The target was an EthD domain-containing protein.

Target sequence: MIKVSMLYPNKEGGRFDVDYYLGHHVPLSVSRFGAALKGYSVEQGINAGLSGSRPPYLFASHLLFDSLEAFHAAFEPHAEELMLDMHNYTDIEMLVQISEVKVSG

Starting minibinder sequence: MVSAEEFFEFFREFARENPDDPHSSAVRQVLESEDYLEAYEEVYEERGDEYDLEEILENAESPEDLEEAFGFLYYVKYKLIFVR

In silico complex, binder last:
């Protein structure tokens, strides 16, 4: 099982439209991935682990798929639509990490 | 056939002329990647015949005429972010 992590850096001057992201982009993405999406979470940054510290990421999303091949097959038919939709909520260049899940709970 | 250099020169000019257009932000982000020319070549080989890029770039008179070319650009961006 793999996890696709999308992280939006907390940089000065970056635009992130929370209402559009949560109300439109996330539901759109979930709908397009369909049954291939095995789980997901969306997080708004609180801090860097110390009270009052600035979170490194404003927002993050994590998607679970059975394999890297399953992720590409689910995303590729919708890549243009989903990538295009990003400019409706952010101008922040997201960072992506794809990881193999070793343990989950 | 539209070369990677011709494609990105066209859209570099678009972004320069339309700095506030949301598509211009995507153009600038792709151009910041060190592999954008190679990514274009790979995408063009995989699905270039699904687009009439030469006709689109030659005949475009408005941003609406570029819709399919933007689709191609966004697929290149997908490859840069999630595949390469």
């Amino acid at each position: 099982m793999i996890k696709v992590s999308m992280l939006y850096p907390n940089k000065e001057g970056g635009r992130f439209d929370v209402d559009y992201y949560l109300g439109h982009h996330v539901p759109l993405s979930v709908s397009r991935f369909g049954a291939a999406l095995k789980g997901y979470s969306v997080e708004q940054g609180i801090n860097a682990g110390l009270s009052g510290s600035r979170p490194p990421y404003l927002f993050a999303s994590h998607l679970l798929f059975d394999s890297l091949e399953a992720f590409h097959a689910a995303f590729e038919p919708h890549a243009e639509e989903l990538m295009l939709d990003m400019h409706n909520y952010t101008d922040i260049e997201m960072l992506v990490q794809i990881s193999e899940v070793k343990v989950s709970g | 056939m539209v070369s990677a250099e011709e494609f990105f020169e066209f859209f570099r000019e678009f972004a320069r002329e339309n700095p506030d257009d949301p598509h211009s932000s995507a153009v600038r982000q792709v151009l910041e990647s060190e592999d954008y020319l190679e990514a274009y070549e790979e995408v063009y080989e995989e699905r270039g015949d699904e687009y009439d890029l030469e006709e689109i770039l030659e005949n475009a008179e408005s941003p609406e005429d570029l819709e399919e070319a933007f689709g191609f650009l966004y697929y290149v961006k997908y490859k840069l972010i999630f595949v390469r």

All structures and binding outcomes described here were predicted by computer, and none was measured.

The first step examined serine in place of the binder's Tyr78, and predicted binding was diminished. In the starting design, this helix 5 tyrosine lay against the target's Phe75, Ala79 and Met83. The variant could not be placed reliably on the target, but serine was probably too small and polar to cover that hydrophobic patch. The starting design remained the parent, the best design so far.

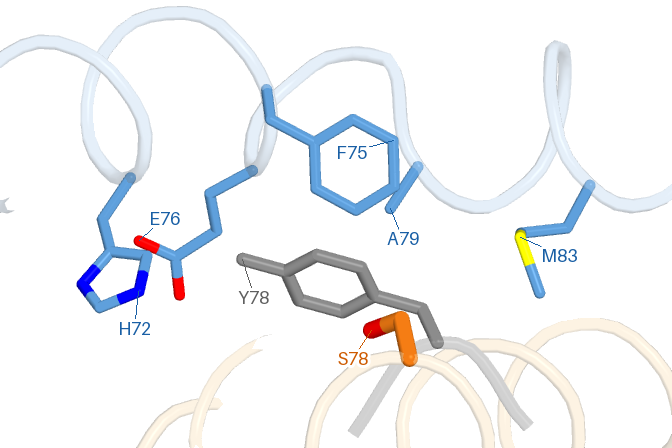
Serine (orange) in place of the binder's Tyr78 (gray), with target residues including Phe75, Ala79 and Met83 in blue. Only one of the repeated predictions is pictured each time, with dashes for its possible hydrogen bonds; some don't hold up in repeat predictions, and the text doesn't count them.

Tryptophan in place of Tyr74 rendered the binder far less potent than the parent in the prediction. The tyrosine, also on helix 5, had rested on the target's Met83, Leu84 and His87. No dependable bound structure emerged, and the larger double ring may simply not have fitted the available space.

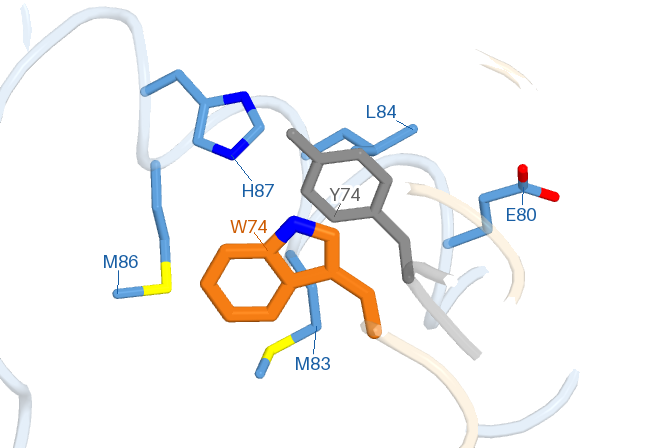
Tryptophan in place of the binder's Tyr74, near the target's Met83, Leu84 and His87.

With glutamine in place of Arg47, modelled binding was far worse than the parent's. The arginine had reached from helix 3 to form a salt bridge with the target's Glu80. Glutamine can make hydrogen bonds but carries no charge, so the lost pairing was a likely cause, although the variant's own contacts were uncertain.

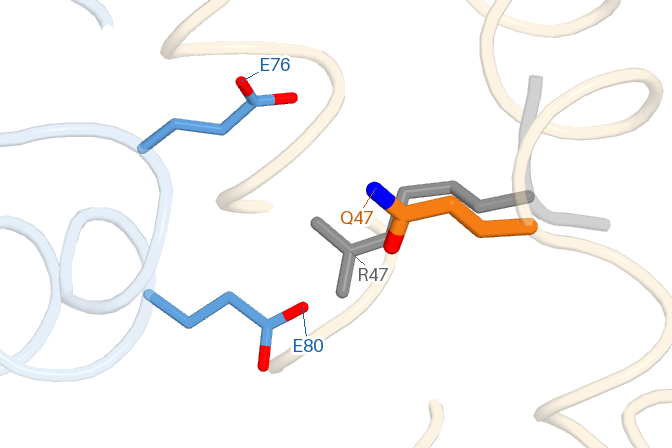
Glutamine in place of the binder's Arg47, with the target's Glu76 and Glu80.

The next step examined phenylalanine in place of Ile81, and predicted binding was essentially unaffected. On helix 5, isoleucine had touched the target's Val96, whereas the ring also reached Glu93 and Met94. The binder's Ser25 gained a hydrogen bond to the backbone of the target's Asp91 as well. The extra contacts brought no evident benefit, and the swap was not kept.

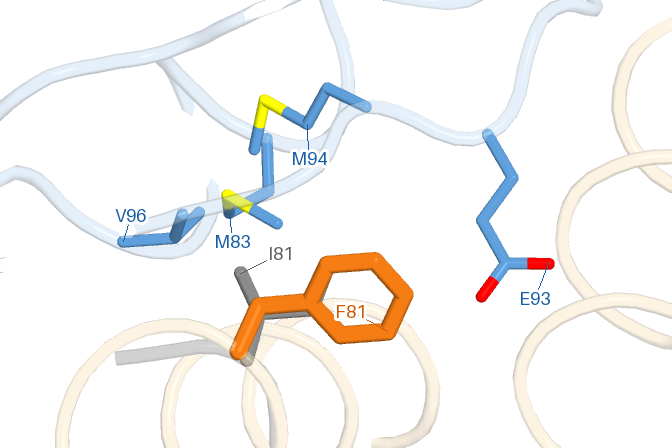
Phenylalanine in place of the binder's Ile81, beside the target's Glu93, Met94 and Val96.

Methionine in place of His23 was expected to make the binder less potent than the parent. This helix 2 histidine only grazed the target's Leu84 and His87, and the variant's position on the target was unresolved. Such faint contacts did not explain the loss.

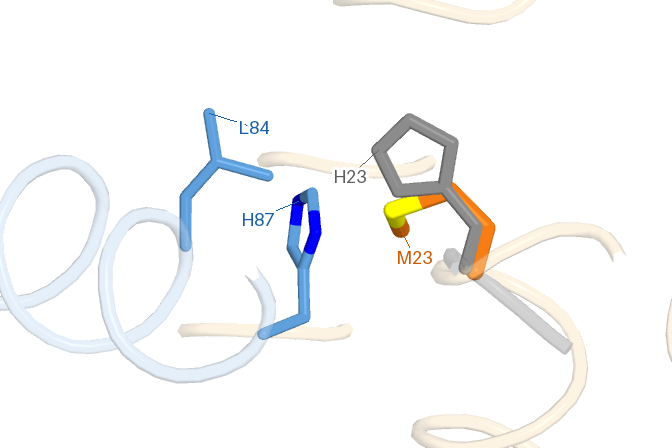
Methionine in place of the binder's His23, overlaid on the parent's pose near the target's Leu84 and His87.

With phenylalanine in place of both Ser25 and Tyr51, computed binding was worse than the parent's. Ser25, on helix 2, had just brushed the target's Asp91, while Tyr51, in a loop, had hydrogen bonded to the target's Glu80. The variant gave no trustworthy complex. Either removing the tyrosine hydroxyl or setting a greasy ring beside an aspartate could have hurt, and the two effects were not separated.

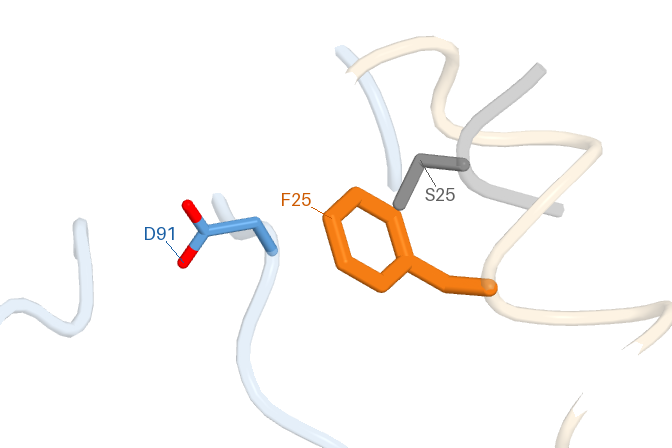
Phenylalanine in place of the binder's Ser25, with the target's Asp91.

Glycine in place of Glu32 was then examined together with alanine in place of Tyr75, and predicted binding was diminished. Glu32, on helix 2, had sat near the like charge of the target's Glu93. Tyr75, on helix 5, had hydrogen bonded to the target's Glu76 and lain against Glu76, Ala79 and Glu80. The new contacts could not be established. Any relief of repulsion may have been outweighed by losing the ring, or by glycine loosening the helix.

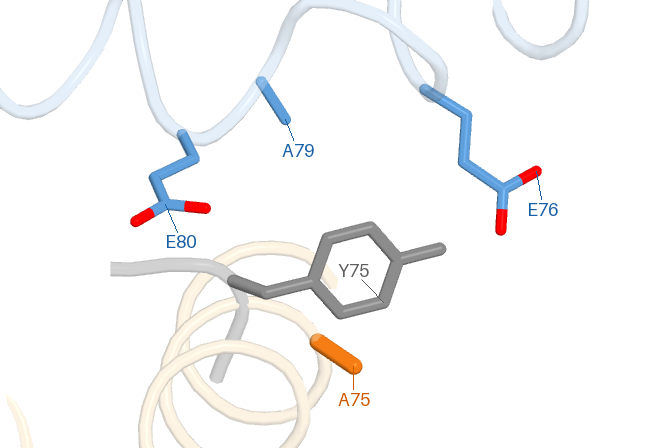
Alanine in place of the binder's Tyr75, near the target's Glu76, Ala79 and Glu80.

Glutamine in place of Lys77, along with valine in place of Ile81, made the binder more potent in the prediction. Both helix 5 positions kept their target partners, Met83 for position 77 and Val96 for position 81, so the contacts offered no clear explanation. A neutral side chain may have suited the methionine better, or the smaller valine may have fitted more easily, but neither was tested alone. This design became the parent.

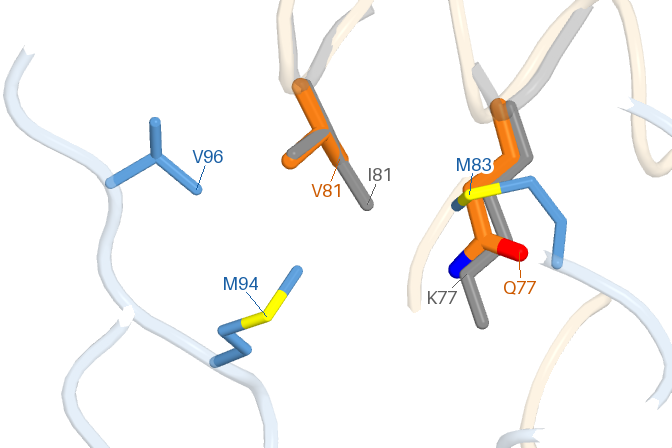
Glutamine in place of the binder's Lys77 and valine in place of its Ile81, with the target's Met83, Met94 and Val96.

With glutamine in place of Arg47, now on the new parent, modelled binding was worse. This time the structure could be read: the salt bridge to the target's Glu80 was gone, and glutamine found no lasting partner. The binder's Gln77 gained a hydrogen bond to the target's His87, while its Gln29 lost touch with the target's Glu93. Losses on two different parents suggested that the positive charge mattered, and arginine stayed.

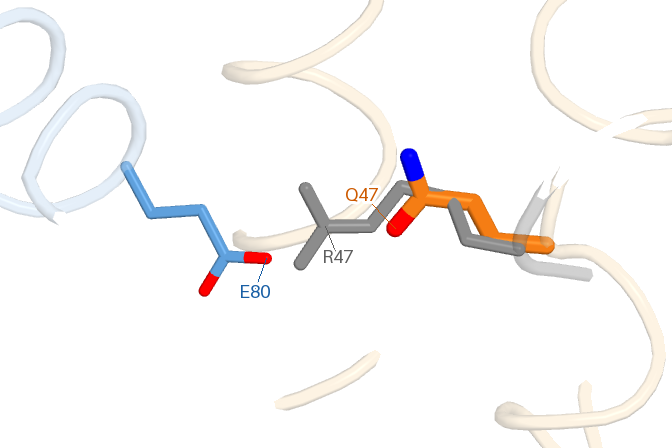
Glutamine in place of the binder's Arg47, with the target's Glu80.

Another step examined histidine in place of Tyr75 with lysine in place of Tyr78, and predicted binding was greatly diminished. In the parent, these tyrosines hydrogen bonded to the target's Glu76 and His72, respectively, and together covered its Phe75, Glu76, Ala79, Glu80 and Met83. The variant had no reliable docked arrangement. A smaller polar ring and a flexible charged chain were probably poor substitutes on this partly hydrophobic surface.

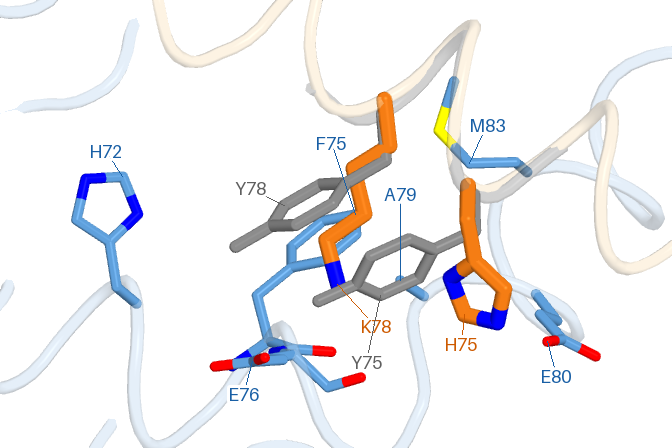
Histidine in place of the binder's Tyr75 and lysine in place of its Tyr78, overlaid on the parent's pose by the target's Phe75, Glu76, Ala79 and Met83.

Arginine in place of Ser33 rendered the binder more potent than the parent, as computed. The loop serine had made no consistent contact, whereas arginine formed a salt bridge with the target's Glu93. Its long, positive side chain may also have offset the repulsion between that glutamate and the binder's Glu32. The swap was carried forward.

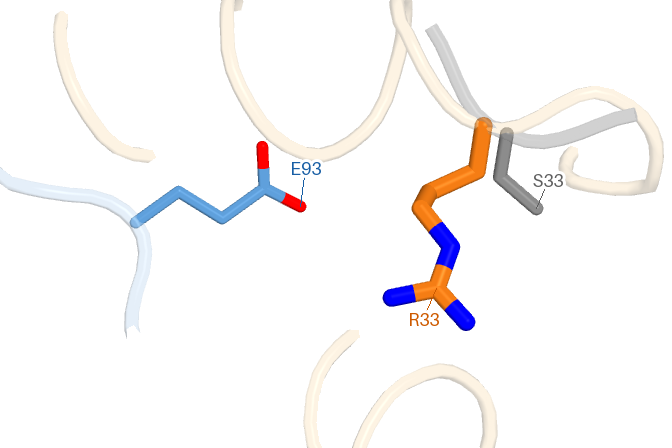
Arginine in place of the binder's Ser33, with the target's Glu93.

With phenylalanine in place of both Tyr74 and Tyr78, predicted binding was far worse than the parent's. Tyr74 had lain against the target's Glu80, Met83, Leu84 and His87. Tyr78 had covered the target's Phe75, Glu76, Ala79 and Met83 and hydrogen bonded to its His72. Only the hydroxyls were removed, yet the binder could no longer be positioned with confidence. At least one hydroxyl seemed to matter in this parent, though the step could not show which.

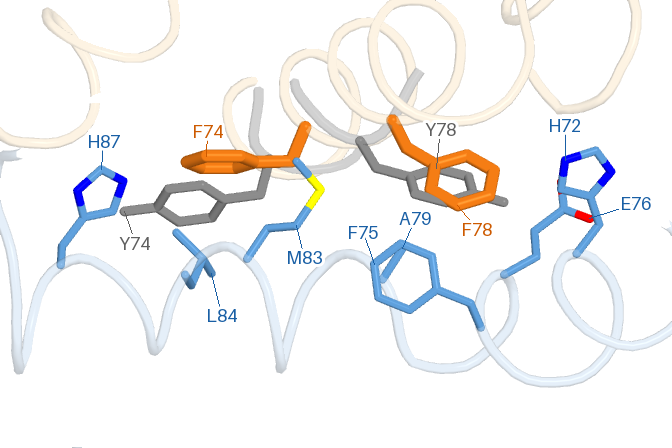
Phenylalanine in place of the binder's Tyr74 and Tyr78, with target residues including His72, Phe75, Met83 and His87.

Valine in place of Ala26 was examined next, and modelled binding was sharply diminished. The helix 2 alanine had sat against the target's His87, which the larger valine hardly reached. The binder's Gln29 lost its hydrogen bond to the backbone of the target's Asp91, although the binder's Val83 gained contact with the target's His72. The branched side chain plausibly nudged helix 2 out of a close fit.

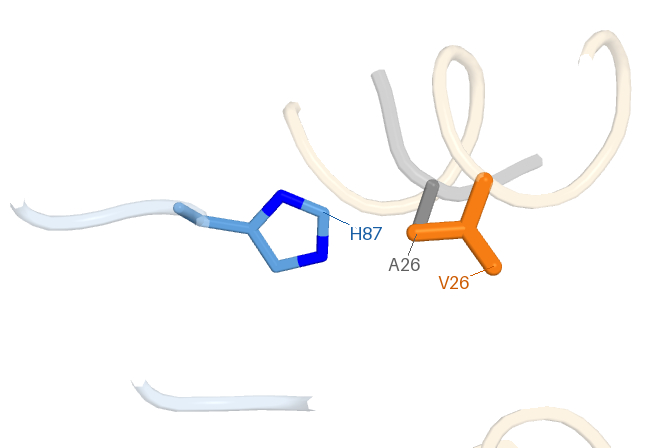
Valine in place of the binder's Ala26, near the target's His87.

Asparagine in place of Val81 was predicted to leave the binder less potent than the parent. Contact at this position moved from the target's Val96 to its Met94, and the binder's Tyr78 no longer leaned on the target's Glu76. A polar amide was probably less suited to these nonpolar neighbours than valine, isoleucine or phenylalanine had been.

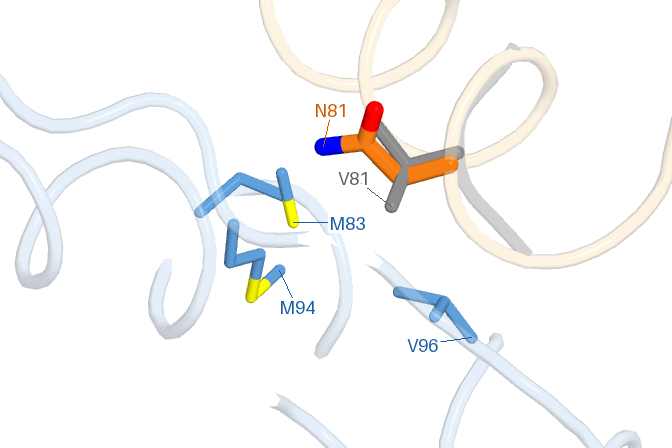
Asparagine in place of the binder's Val81, with the target's Met83, Met94 and Val96.

With isoleucine in place of Tyr78, computed binding was far worse than the parent's. The tyrosine had supplied a hydrogen bond to the target's His72 and a broad face against its Phe75, Glu76, Ala79 and Met83. Where isoleucine would sit remained unclear. Taken with the earlier serine swap, the result suggested that neither a hydroxyl nor hydrophobic bulk was enough without the ring's shape and reach.

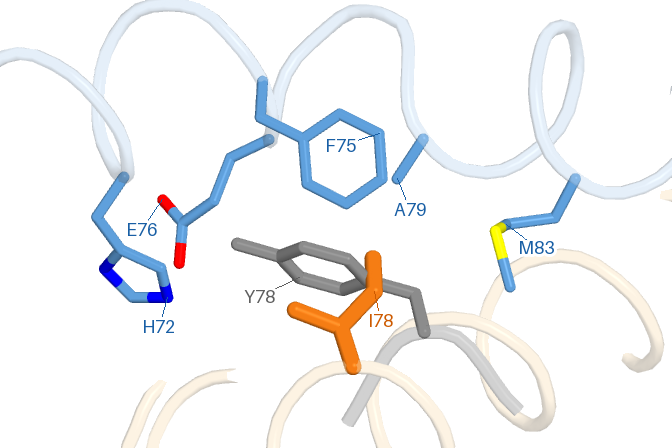
Isoleucine in place of the binder's Tyr78, near the target's His72, Phe75, Ala79 and Met83.

The following step examined leucine in place of Tyr74, and predicted binding was enhanced. Leucine kept the contacts with the target's Glu80, Met83 and Leu84 but gave up His87. On the binder's helix 2, Pro22 and His23 now rested on the target's Leu84, and Ser25 hydrogen bonded to the target's His87. A compact aliphatic side chain may have let helix 2 settle closer, a reading consistent with the loss seen for tryptophan. This design became the parent.

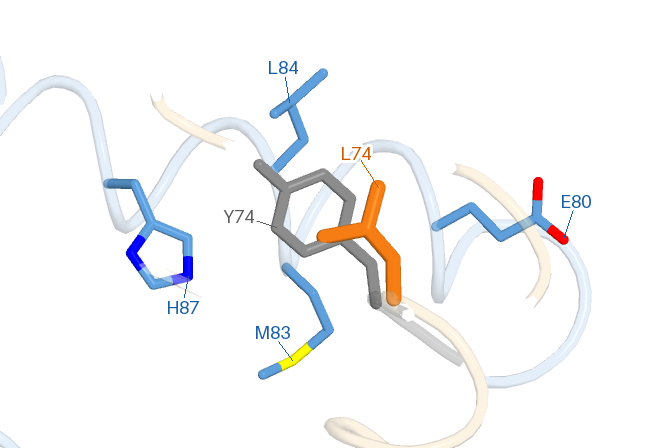
Leucine in place of the binder's Tyr74, with the target's Glu80, Met83, Leu84 and His87.

Histidine in place of Leu74, with phenylalanine in place of Tyr78, made the binder far less potent in the prediction. Phenylalanine kept the tyrosine's packing partners. Histidine retained the target's Met83 and Leu84, left its Glu80, and both touched and hydrogen bonded to its His87. The binder's Ser25 lost its hold on His87, its Pro22 shifted from Leu84 to His87, and its Gln29 gained contact with the target's Glu93. A ring at position 74 may have displaced helix 2, but the missing hydroxyl at position 78 could also have contributed. Neither swap was kept.

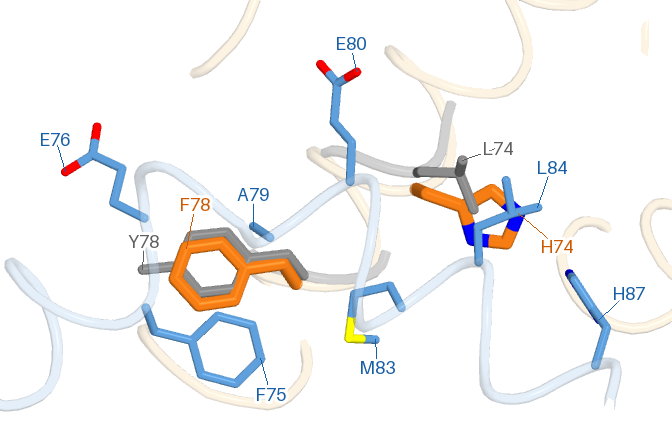
Histidine in place of the binder's Leu74 and phenylalanine in place of its Tyr78, with target residues including Phe75, Met83, Leu84 and His87.

The best design overall carried arginine in place of Ser33, leucine in place of Tyr74, glutamine in place of Lys77 and valine in place of Ile81. It was predicted to bind far better than the starting design, with a confidently modelled interface.

Final sequence: MVSAEEFFEFFREFARENPDDPHSSAVRQVLEREDYLEAYEEVYEERGDEYDLEEILENAESPEDLEEAFGFLLYVQYKLVFVR

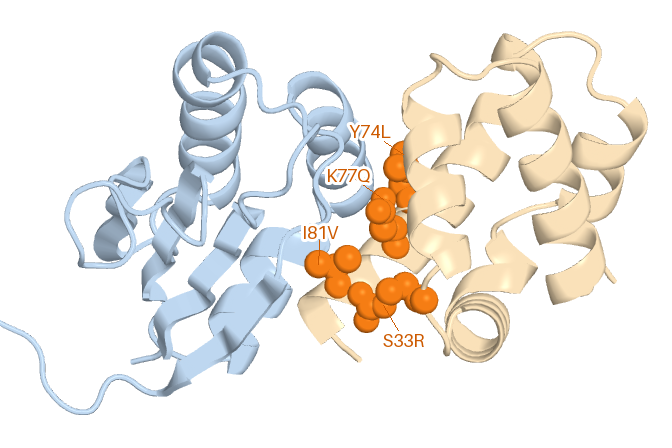
The whole final complex, with the target in pale blue, the binder in pale orange and side chains that differ from the start as orange spheres.

The predictions favored a largely hydrophobic helix 5 laid across the target's Met83 and its neighbours. On the binder, this meant leucine at 74, tyrosines at 75 and 78, and the pairing of Gln77 with Val81. Both of the latter ended up against the target's Met83, with Gln77 also hydrogen bonding to the target's His87. The binder's Phe82 was never varied, but it sat among the target's Val4, Met6, Phe71, Phe75, Met83, Met94 and Val96 and probably served as an anchor.

Around that core, the predictions favored partners for the target's acidic residues: the binder's Arg47 and Tyr51 for Glu80, and its Arg33 for Glu93. They also favored a close approach by helix 2, with the binder's Pro22 and His23 on the target's Leu84, its small Ser25 and Ala26 on the target's His87, and its Gln29 bonded to the backbone of the target's Asp91. They argued against neutralizing binder position 47, adding bulk at 26 or 74, putting a polar amide at 81, or replacing Tyr78, since every variant without that tyrosine was expected to bind less well than its parent.